# Substitutions in a minibinder against an archaeal SWIM-type domain

The target was a SWIM-type domain-containing protein from a Nitrososphaeria archaeon.

Target sequence: MRMEERLRIKLIVDRNAVKRHIFLPSNIEVWTVVGDECDYLVNEKPLFCTCKDFYYLCLIKKRKRMCYHLKALSLAKRKGKYTTYYFNDEELNLFIKLIFSNLK

Starting binder sequence: MDPFEELLEEILEDGRRERNRRRFELLFRIYNIVGFLYILYQRGAIFSPEEVFEEMFDELIEEAGDEELAELTARYRKAFKEILEELRQ

Folding the sequences together gives this model.
């Protein structure tokens, strides 16, 4: 029996793979989902995920509205099941470079 | 309409028309760079986006390996920079 998308979403949330990053003092909030090869930036308004499924299936082909990373973000927020990390604003540029350099 | 959203839509339109796999993958990476920085800008990020932005585009140009890919990347780099200059008040 193949794994369903619902099971994958549940595993992401149960593992605390959804992360909230808070940069101080600006209070800029950035969310990521830990994946197998990289961390994906995820955002609800506007909808955005750096994964290939979001680009190919949601934006290019318009076959679905959300990738499973975005669905996992939504579930994690509803359940309060995520980890929050705090950074100085001066660390924001390094954070951006790390996310981008690891994207697959 | 928001200029960032217009640029992001232009990148998507190019991606929908693109038949070359390497150019398609380049457009995906450009979309992620522009989209990522747009979200941070909307959130009021106080940073030097030109430095981070230029590094990301320079890496893509270096990886391109041919003139057409480099030209495509440079075109979007210019468009993005022009938007940033217009939005500075």
């Amino acid at each position: 029996m193949r794994m369903e998308e619902r099971l994958r979403i549940k595993l992401i949330v149960d593992r605390n793979a959804v992360k909230r990053h808070i940069f101080l003092p600006s209070n800029i909030e950035v969310w990521t989902v830990v994946g197998d090869e990289c961390d994906y930036l995820v955002n609800e308004k506007p909808l955005f995920c750096t994964c290939k499924d979001f680009y190919y299936l949601c934006l290019i082909k318009k076959r679905k509205r959300m990738c499973y990373h975005l669905k996992a973000l939504s579930l994690a927020k509803r359940k309060g099941k995520y980890t929050t990390y705090y950074f100085n604003d001066e660390e924001l540029n390094l954070f951006i470079k790390l996310i981008f350099s690891n994207l697959k | 309409m928001d200029p960032f959203e217009e640029l992001l839509e232009e990148i998507l339109e190019d991606g929908r028309r693109e038949r070359n796999r390497r150019r398609f993958e380049l457009l995906f990476r450009i979309y992620n760079i522009v989209g990522f920085l747009y979200i941070l800008y909307q959130r009021g990020a106080i940073f030097s986006p030109e430095e981070v932005f230029e590094e990301m585009f320079d890496e893509l140009i270096e990886e391109a390996g041919d003139e057409e890919l480099a030209e495509l990347t440079a075109r979007y780099r210019k468009a993005f920079k022009e938007i940033l200059e217009e939005l500075r008040q």

All structures and binding effects described here were predicted by computation, not measured.

## R16D

In the starting design, the initial lead, binder R16 in helix 1 hydrogen-bonded to the backbone of target L59 and rested against I60, near the like charge of K62. With R16D, predicted affinity fell sharply, and the complex could not be modelled reliably. Although aspartate might have complemented target K62, it may have been too short and polar to cover I60.

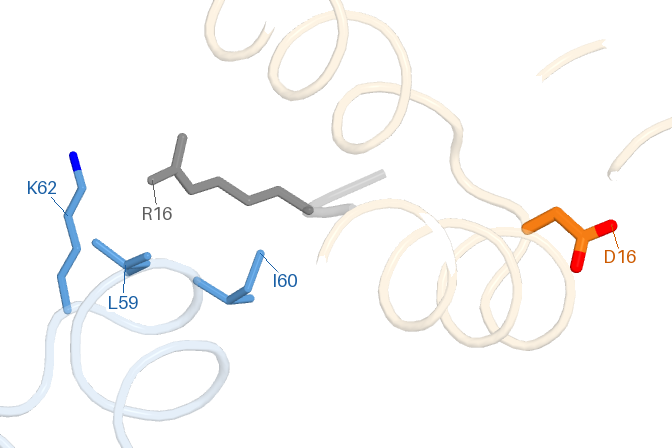
R16D overlaid on the earlier pose near target L59, I60 and K62, with the old side chain in gray, the new one in orange and target residues in blue. These views use one predicted model apiece and draw its polar contacts as dashes; the text follows the consensus of the predictions, so the two can differ.

## I39T

Binder I39, in helix 2, lay against target N43 and F48. The I39T variant was predicted to bind about as tightly as the current lead, which was retained. Threonine kept both contacts, suggesting that a smaller branched side chain sufficed. Elsewhere, binder R43 gained a salt bridge to target E29, while binder L40 left target I96.

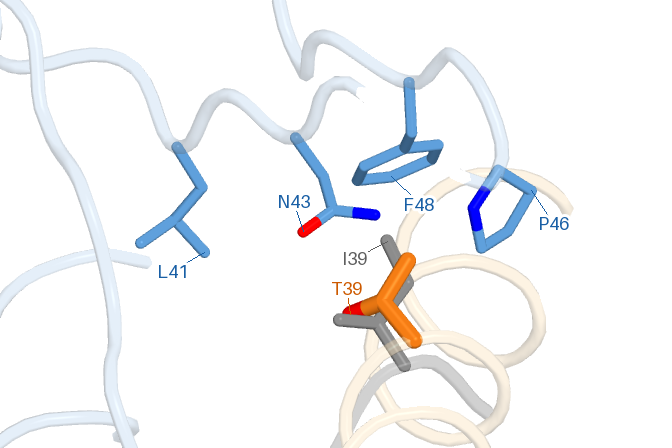
I39T with target L41, N43, P46 and F48.

## R16N

R16N placed a neutral amide where arginine had contacted target L59 and I60. This variant underperformed badly in silico and was discarded. Asparagine made no stable target contact, and binder L12 also lost target Y55 and L59. Negative charge alone therefore seemed unlikely to explain R16D; both short polar residues may have deprived helix 1 of nonpolar contact with target I60.

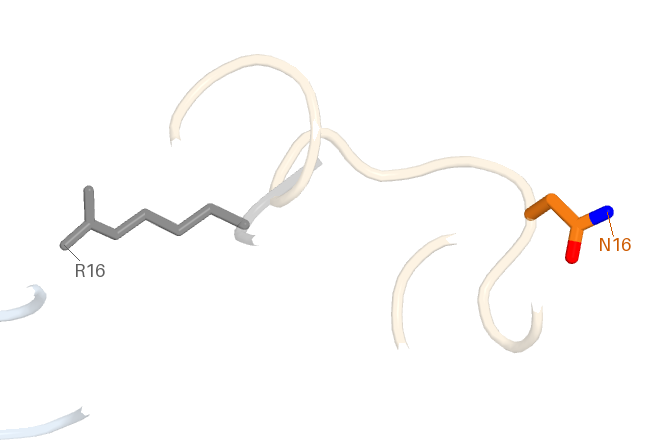
R16N with the old binder overlaid on the new pose, and no target residue close enough to draw.

## F28R

Binder F28, in helix 2, sat against target T50, C51, K52 and Y55. Predicted affinity rose with F28R, and this variant became the current lead. Arginine hydrogen-bonded to the backbones of target T50 and K104 while still lying against K52 and Y55. Its long stem and polar tip may have suited this partly aromatic, partly polar surface better than phenylalanine, despite the nearby positive charge of K52.

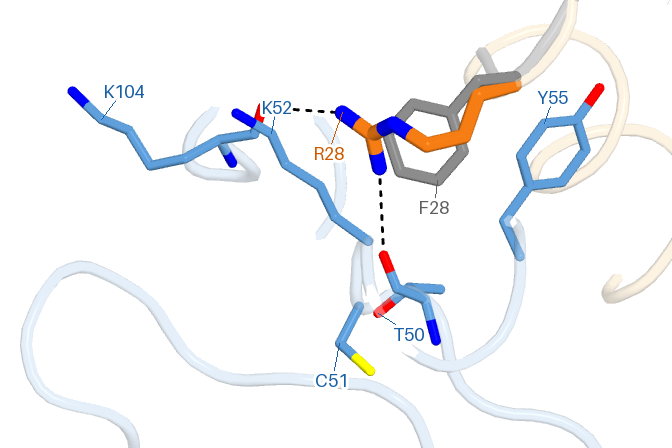
F28R with target T50, C51, K52, Y55 and K104.

## M56L

M56L changed a binder residue in helix 3 that contacted target F100. The predicted effect was neutral, and the substitution was not adopted at this stage. Leucine met the same ring, as might be expected of a similarly sized hydrophobic side chain.

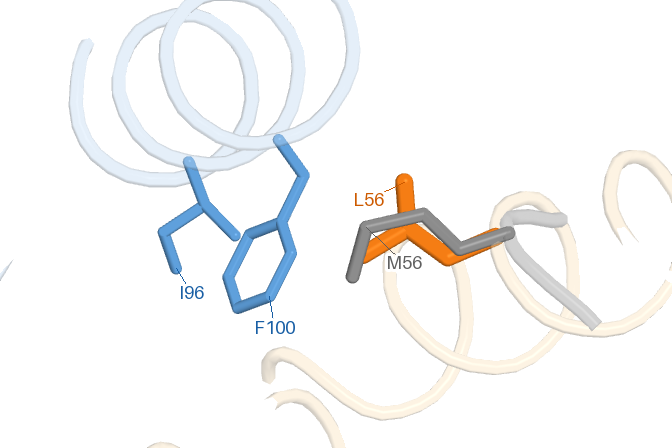
M56L with target I96 and F100.

## K81R

Binder K81, in helix 4, had no persistent contact with the target. K81R left predicted affinity essentially unchanged and was not kept. Arginine preserved the charge and likewise stayed clear of the interface.

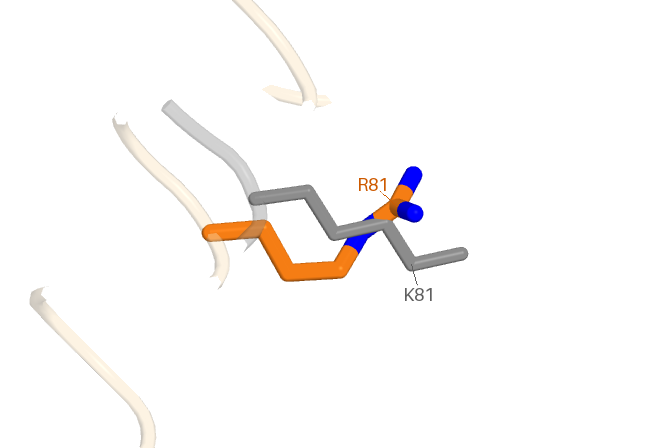
K81R, with no target residue close enough to draw.

## F47I

In the current lead, binder F47 in helix 3 touched target I28, D89 and L92. The F47I variant performed on a par with that design in silico and did not replace it. Isoleucine retained only the D89 contact, implying that the ring's reach to the two hydrophobic residues contributed little.

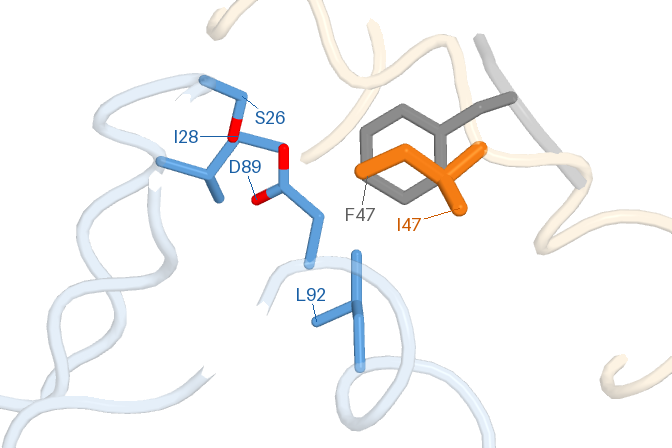
F47I with target S26, I28, D89 and L92.

## R28V, Y31V and S48H

This variant combined R28V, Y31V and S48H. Binder R28 had bonded to the backbones of target T50 and K104, binder Y31 had lain against target F48, Y55 and L59, and binder S48 had grazed target N93. The combination was predicted to bind more weakly and was dropped.

Binder V28 kept only target Y55, V31 no longer reached target L59, and H48 remained marginal. Shortening two neighboring helix 2 side chains probably reduced coverage around target Y55, although no substitution was tested alone.

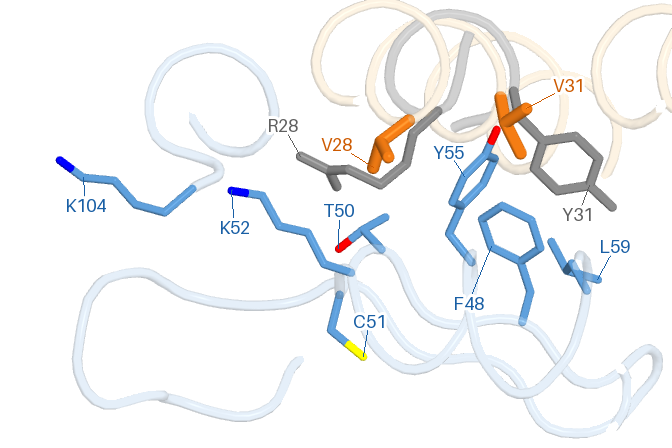
R28V and Y31V with target F48, T50, C51, K52, Y55, L59 and K104.

## I11L, R16V and F47L

I11L altered a binder residue that only brushed target Y55. It was accompanied by R16V, at the arginine bonded to the backbones of target L59 and I60, and F47L, at the ring touching target I28, D89 and L92. Predicted affinity held roughly steady, so the current lead stood.

Binder L11 stayed peripheral, and L47 kept only target D89. Binder V16 lost the hydrogen bonds but still rested on target I60. The contrast with aspartate and asparagine suggested that nonpolar contact mattered most at position 16, although the accompanying substitutions and different parent design limited the comparison.

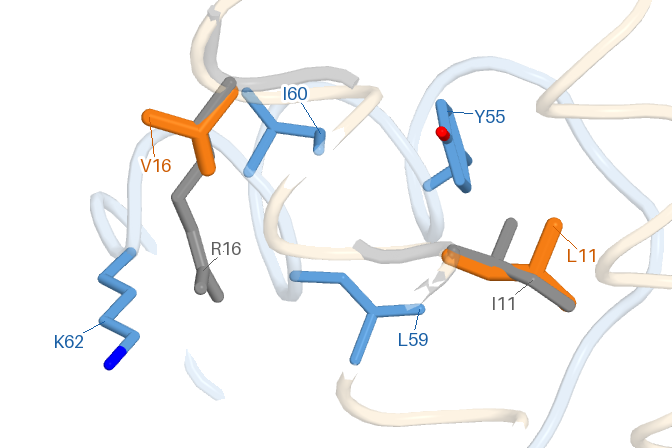
R16V and I11L with target Y55, L59, I60 and K62.

## L27D, I33L and L40M

L27D, I33L and L40M all fell in binder helix 2. L27 had been at the edge of target Y55, I33 had contacted target F100, and L40 had lightly touched target I28, V30 and I96. The predicted effect was strongly negative, and none was carried forward.

Binder D27 remained peripheral, L33 kept target F100, and M40 settled against target V30, L41 and I96. However, binder F36 traded target V30 and F48 for I96, and binder I39 lost target P46. Methionine may have displaced its neighbors, or aspartate may have destabilized the helix; the contacts did not identify the cause.

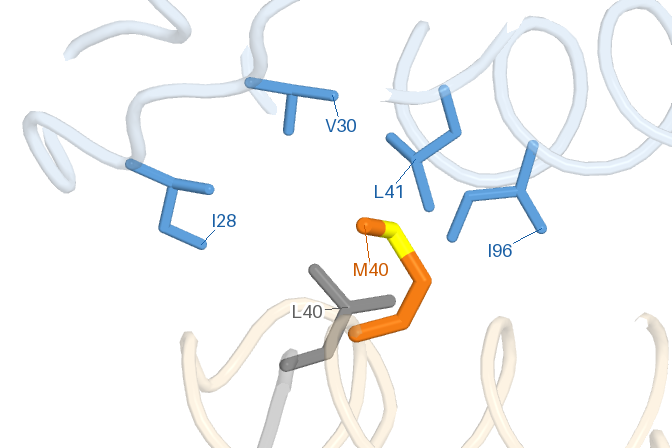
L40M with target I28, V30, L41 and I96.

## F24H, P49T and M56L

F24H replaced a helix 2 ring lying against target Y55, Y56 and I60. In helix 3, P49T replaced a proline that skimmed target N93, and M56L was revisited opposite target F100. This variant outperformed the current lead in silico and succeeded it, carrying all three substitutions forward.

Binder H24 kept the ring's contacts and added a hydrogen bond to target Y55, while binder E25 gained one to target Y56. Binder T49 now met target L92 and I96, and L56 stayed on target F100. Because M56L alone had been neutral, the gain plausibly involved histidine's polar ring, threonine's added packing, or both.

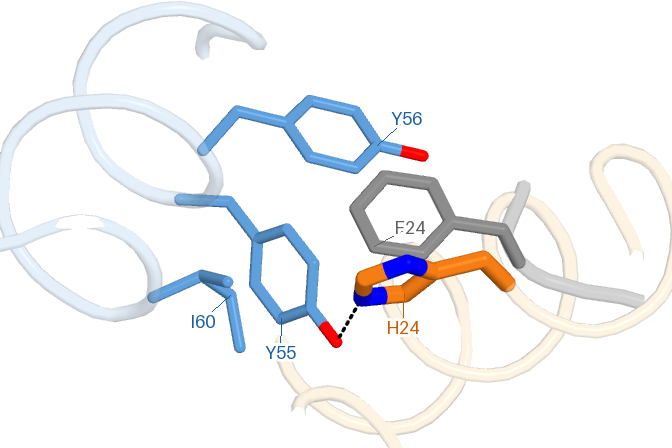
F24H with target Y55, Y56 and I60.

## Q42E

Binder Q42, in helix 2, made only glancing contact with target K45 and P46. Q42E was expected to be neither a stronger nor a weaker binder and was set aside. Glutamate formed no salt bridge with K45, probably remaining too peripheral to benefit from the opposite charge.

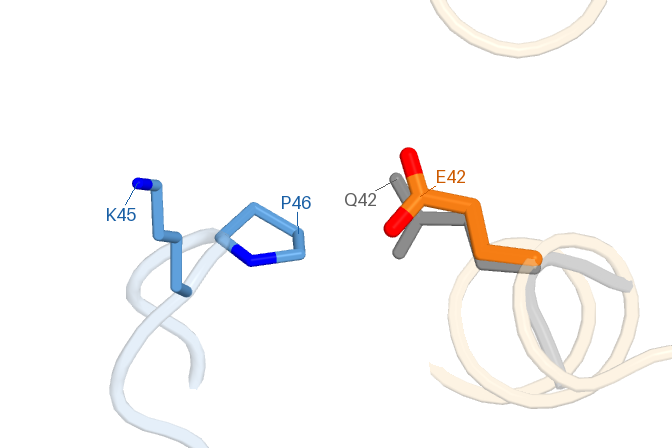
Q42E with target K45 and P46.

## I39V

I39V shortened the binder side chain lying against target N43, P46 and F48. No appreciable change in affinity was predicted, and isoleucine was retained. Valine preserved these contacts, which suggested, as with threonine, that the extra carbon was dispensable.

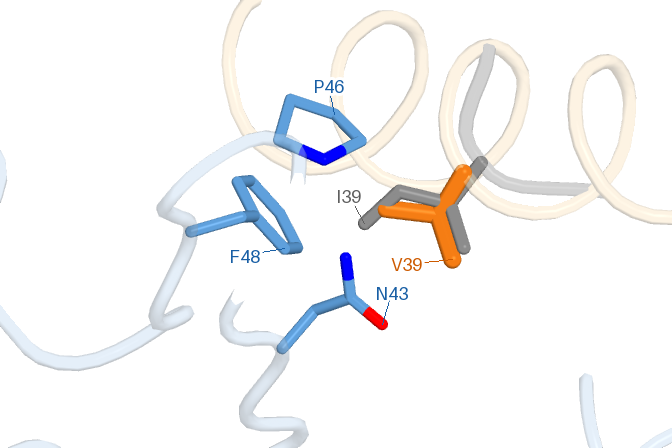
I39V with target N43, P46 and F48.

## I39V, R43K and A70K

I39V, facing target N43, P46 and F48, was next combined with R43K and A70K. Binder R43 had rested on target I28 and hydrogen-bonded to target N43 and the E29 backbone, whereas binder A70, in helix 4, had no lasting target contact. The variant roughly matched the current lead in silico and was not adopted.

Binder V39 kept its partners, K70 stayed off the interface, and K43 retained only the bond to target E29. Arginine's additional contacts therefore appeared to add little.

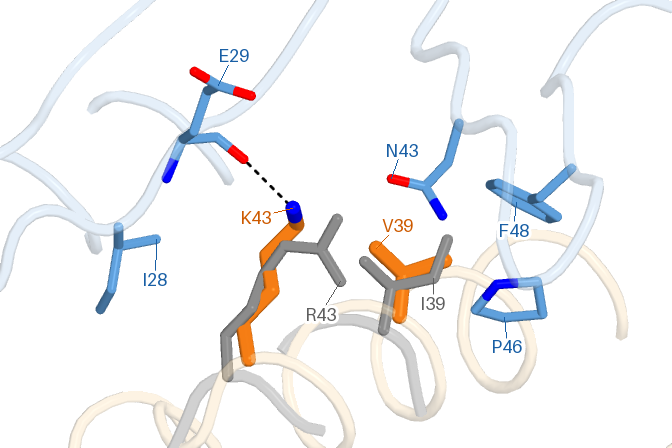
I39V and R43K with target I28, E29, N43, P46 and F48.

## H24A, R43K and R77Q

H24A removed the binder ring that bonded to target Y55 and touched Y56 and I60. It was made with R43K, opposite target I28, E29 and N43, and R77Q, away from the interface in helix 4. The predicted effect was negligible, leaving the current lead in place.

Binder A24 scarcely reached the target tyrosines, K43 again held only the target E29 backbone, and Q77 made no stable contact. Tolerance of alanine argued against an essential histidine hydrogen bond and pointed indirectly to P49T as a contributor to the earlier gain.

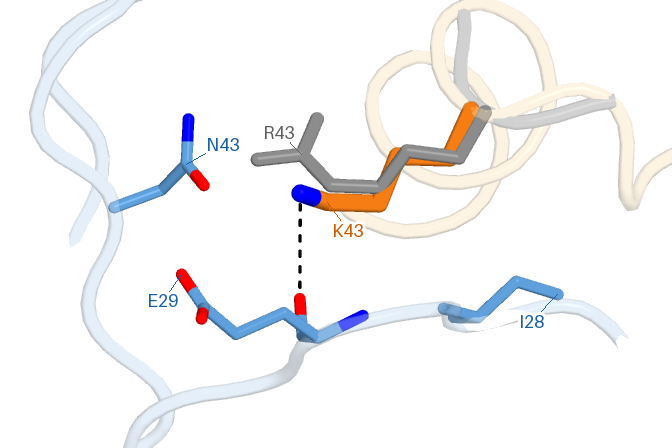
R43K with target I28, E29 and N43.

## I39V, Q42E and E59D

This variant joined I39V and Q42E, at the binder positions facing target N43, K45, P46 and F48, with E59D, at a helix 3 position lacking stable target contact. Predicted affinity was again similar, and the set was not kept. Binder V39 retained target N43 and F48, E42 only brushed target P46, and D59 stayed clear. Two individually neutral substitutions thus showed no evident benefit together.

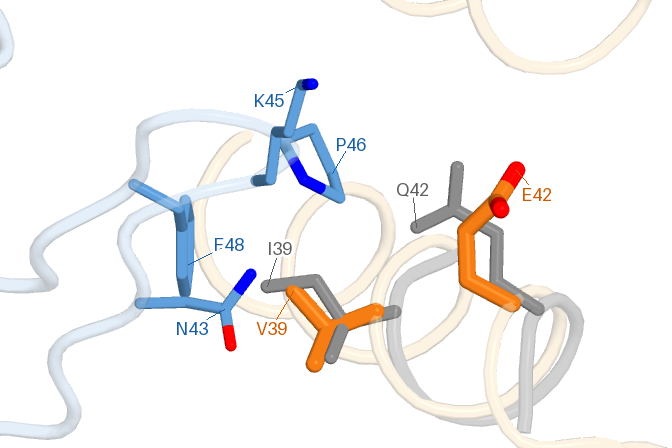
I39V and Q42E with target N43, K45, P46 and F48.

## R28N, I39V and S48A

R28N replaced the binder arginine that bonded to the target T50 and K104 backbones and lay against K52, Y55 and Y56. It came with I39V, facing target N43, P46 and F48, and S48A, at a residue whose backbone bonded to target N93. The variant was predicted to bind comparably to the current lead, which was retained.

Binder V39 and A48 preserved their contacts, the latter's backbone bond requiring no serine hydroxyl. Binder N28 kept only target Y55, so arginine's hydrogen bonds seemed dispensable in this background. This cast some suspicion on Y31V in the earlier R28V combination, and left the reason for the F28R gain uncertain.

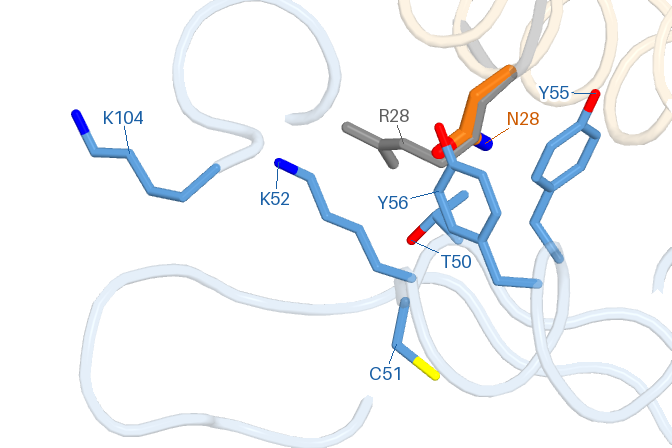
R28N with target T50, C51, K52, Y55, Y56 and K104.

## Final design and target preferences

The best design overall carried F24H, F28R, P49T and M56L. It was expected to be a stronger binder than the starting design, and its interface was modelled with confidence.

Final binder sequence: MDPFEELLEEILEDGRRERNRRRHELLRRIYNIVGFLYILYQRGAIFSTEEVFEELFDELIEEAGDEELAELTARYRKAFKEILEELRQ

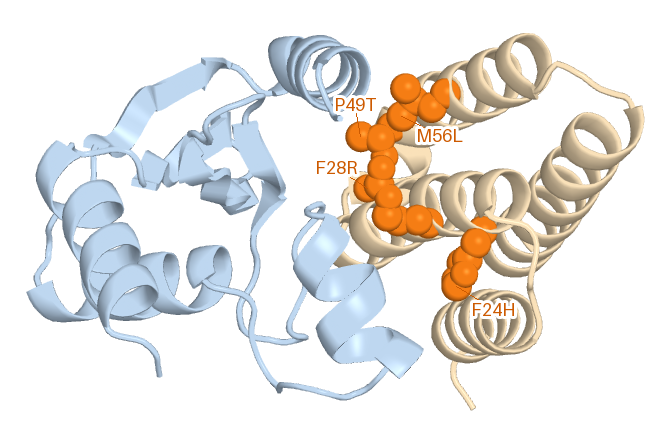
The final complex, with the target in pale blue, the binder in pale orange and side chains that differ from the start as orange spheres.

The predictions favored covering two largely hydrophobic target surfaces. The first, around target F48, Y55, L59 and I60, was met by binder L12, R16, H24, R28 and Y31. Position 16 appeared to need nonpolar contact with target I60, from arginine's stem or valine. At position 28, arginine was preferred to phenylalanine, the only gain isolated to one substitution, although asparagine was tolerated in combination. A large aromatic residue remained the safer choice at position 31.

The second surface, spanning target V30, L41, L92, I96 and F100, was met by hydrophobic binder residues I33, F36, L40, V52, F53 and L56, together with T49. Around the edges, position 39 accepted smaller branched residues, 43 accepted lysine, and 24, 42 and 47 were permissive. Binder E55 paired with target K97, but its importance was untested.

The predictions disfavored short polar residues at position 16, the combination that shrank both 28 and 31 to valine, and the L27D, I33L and L40M set. The helix 4 substitutions offered no predicted advantage.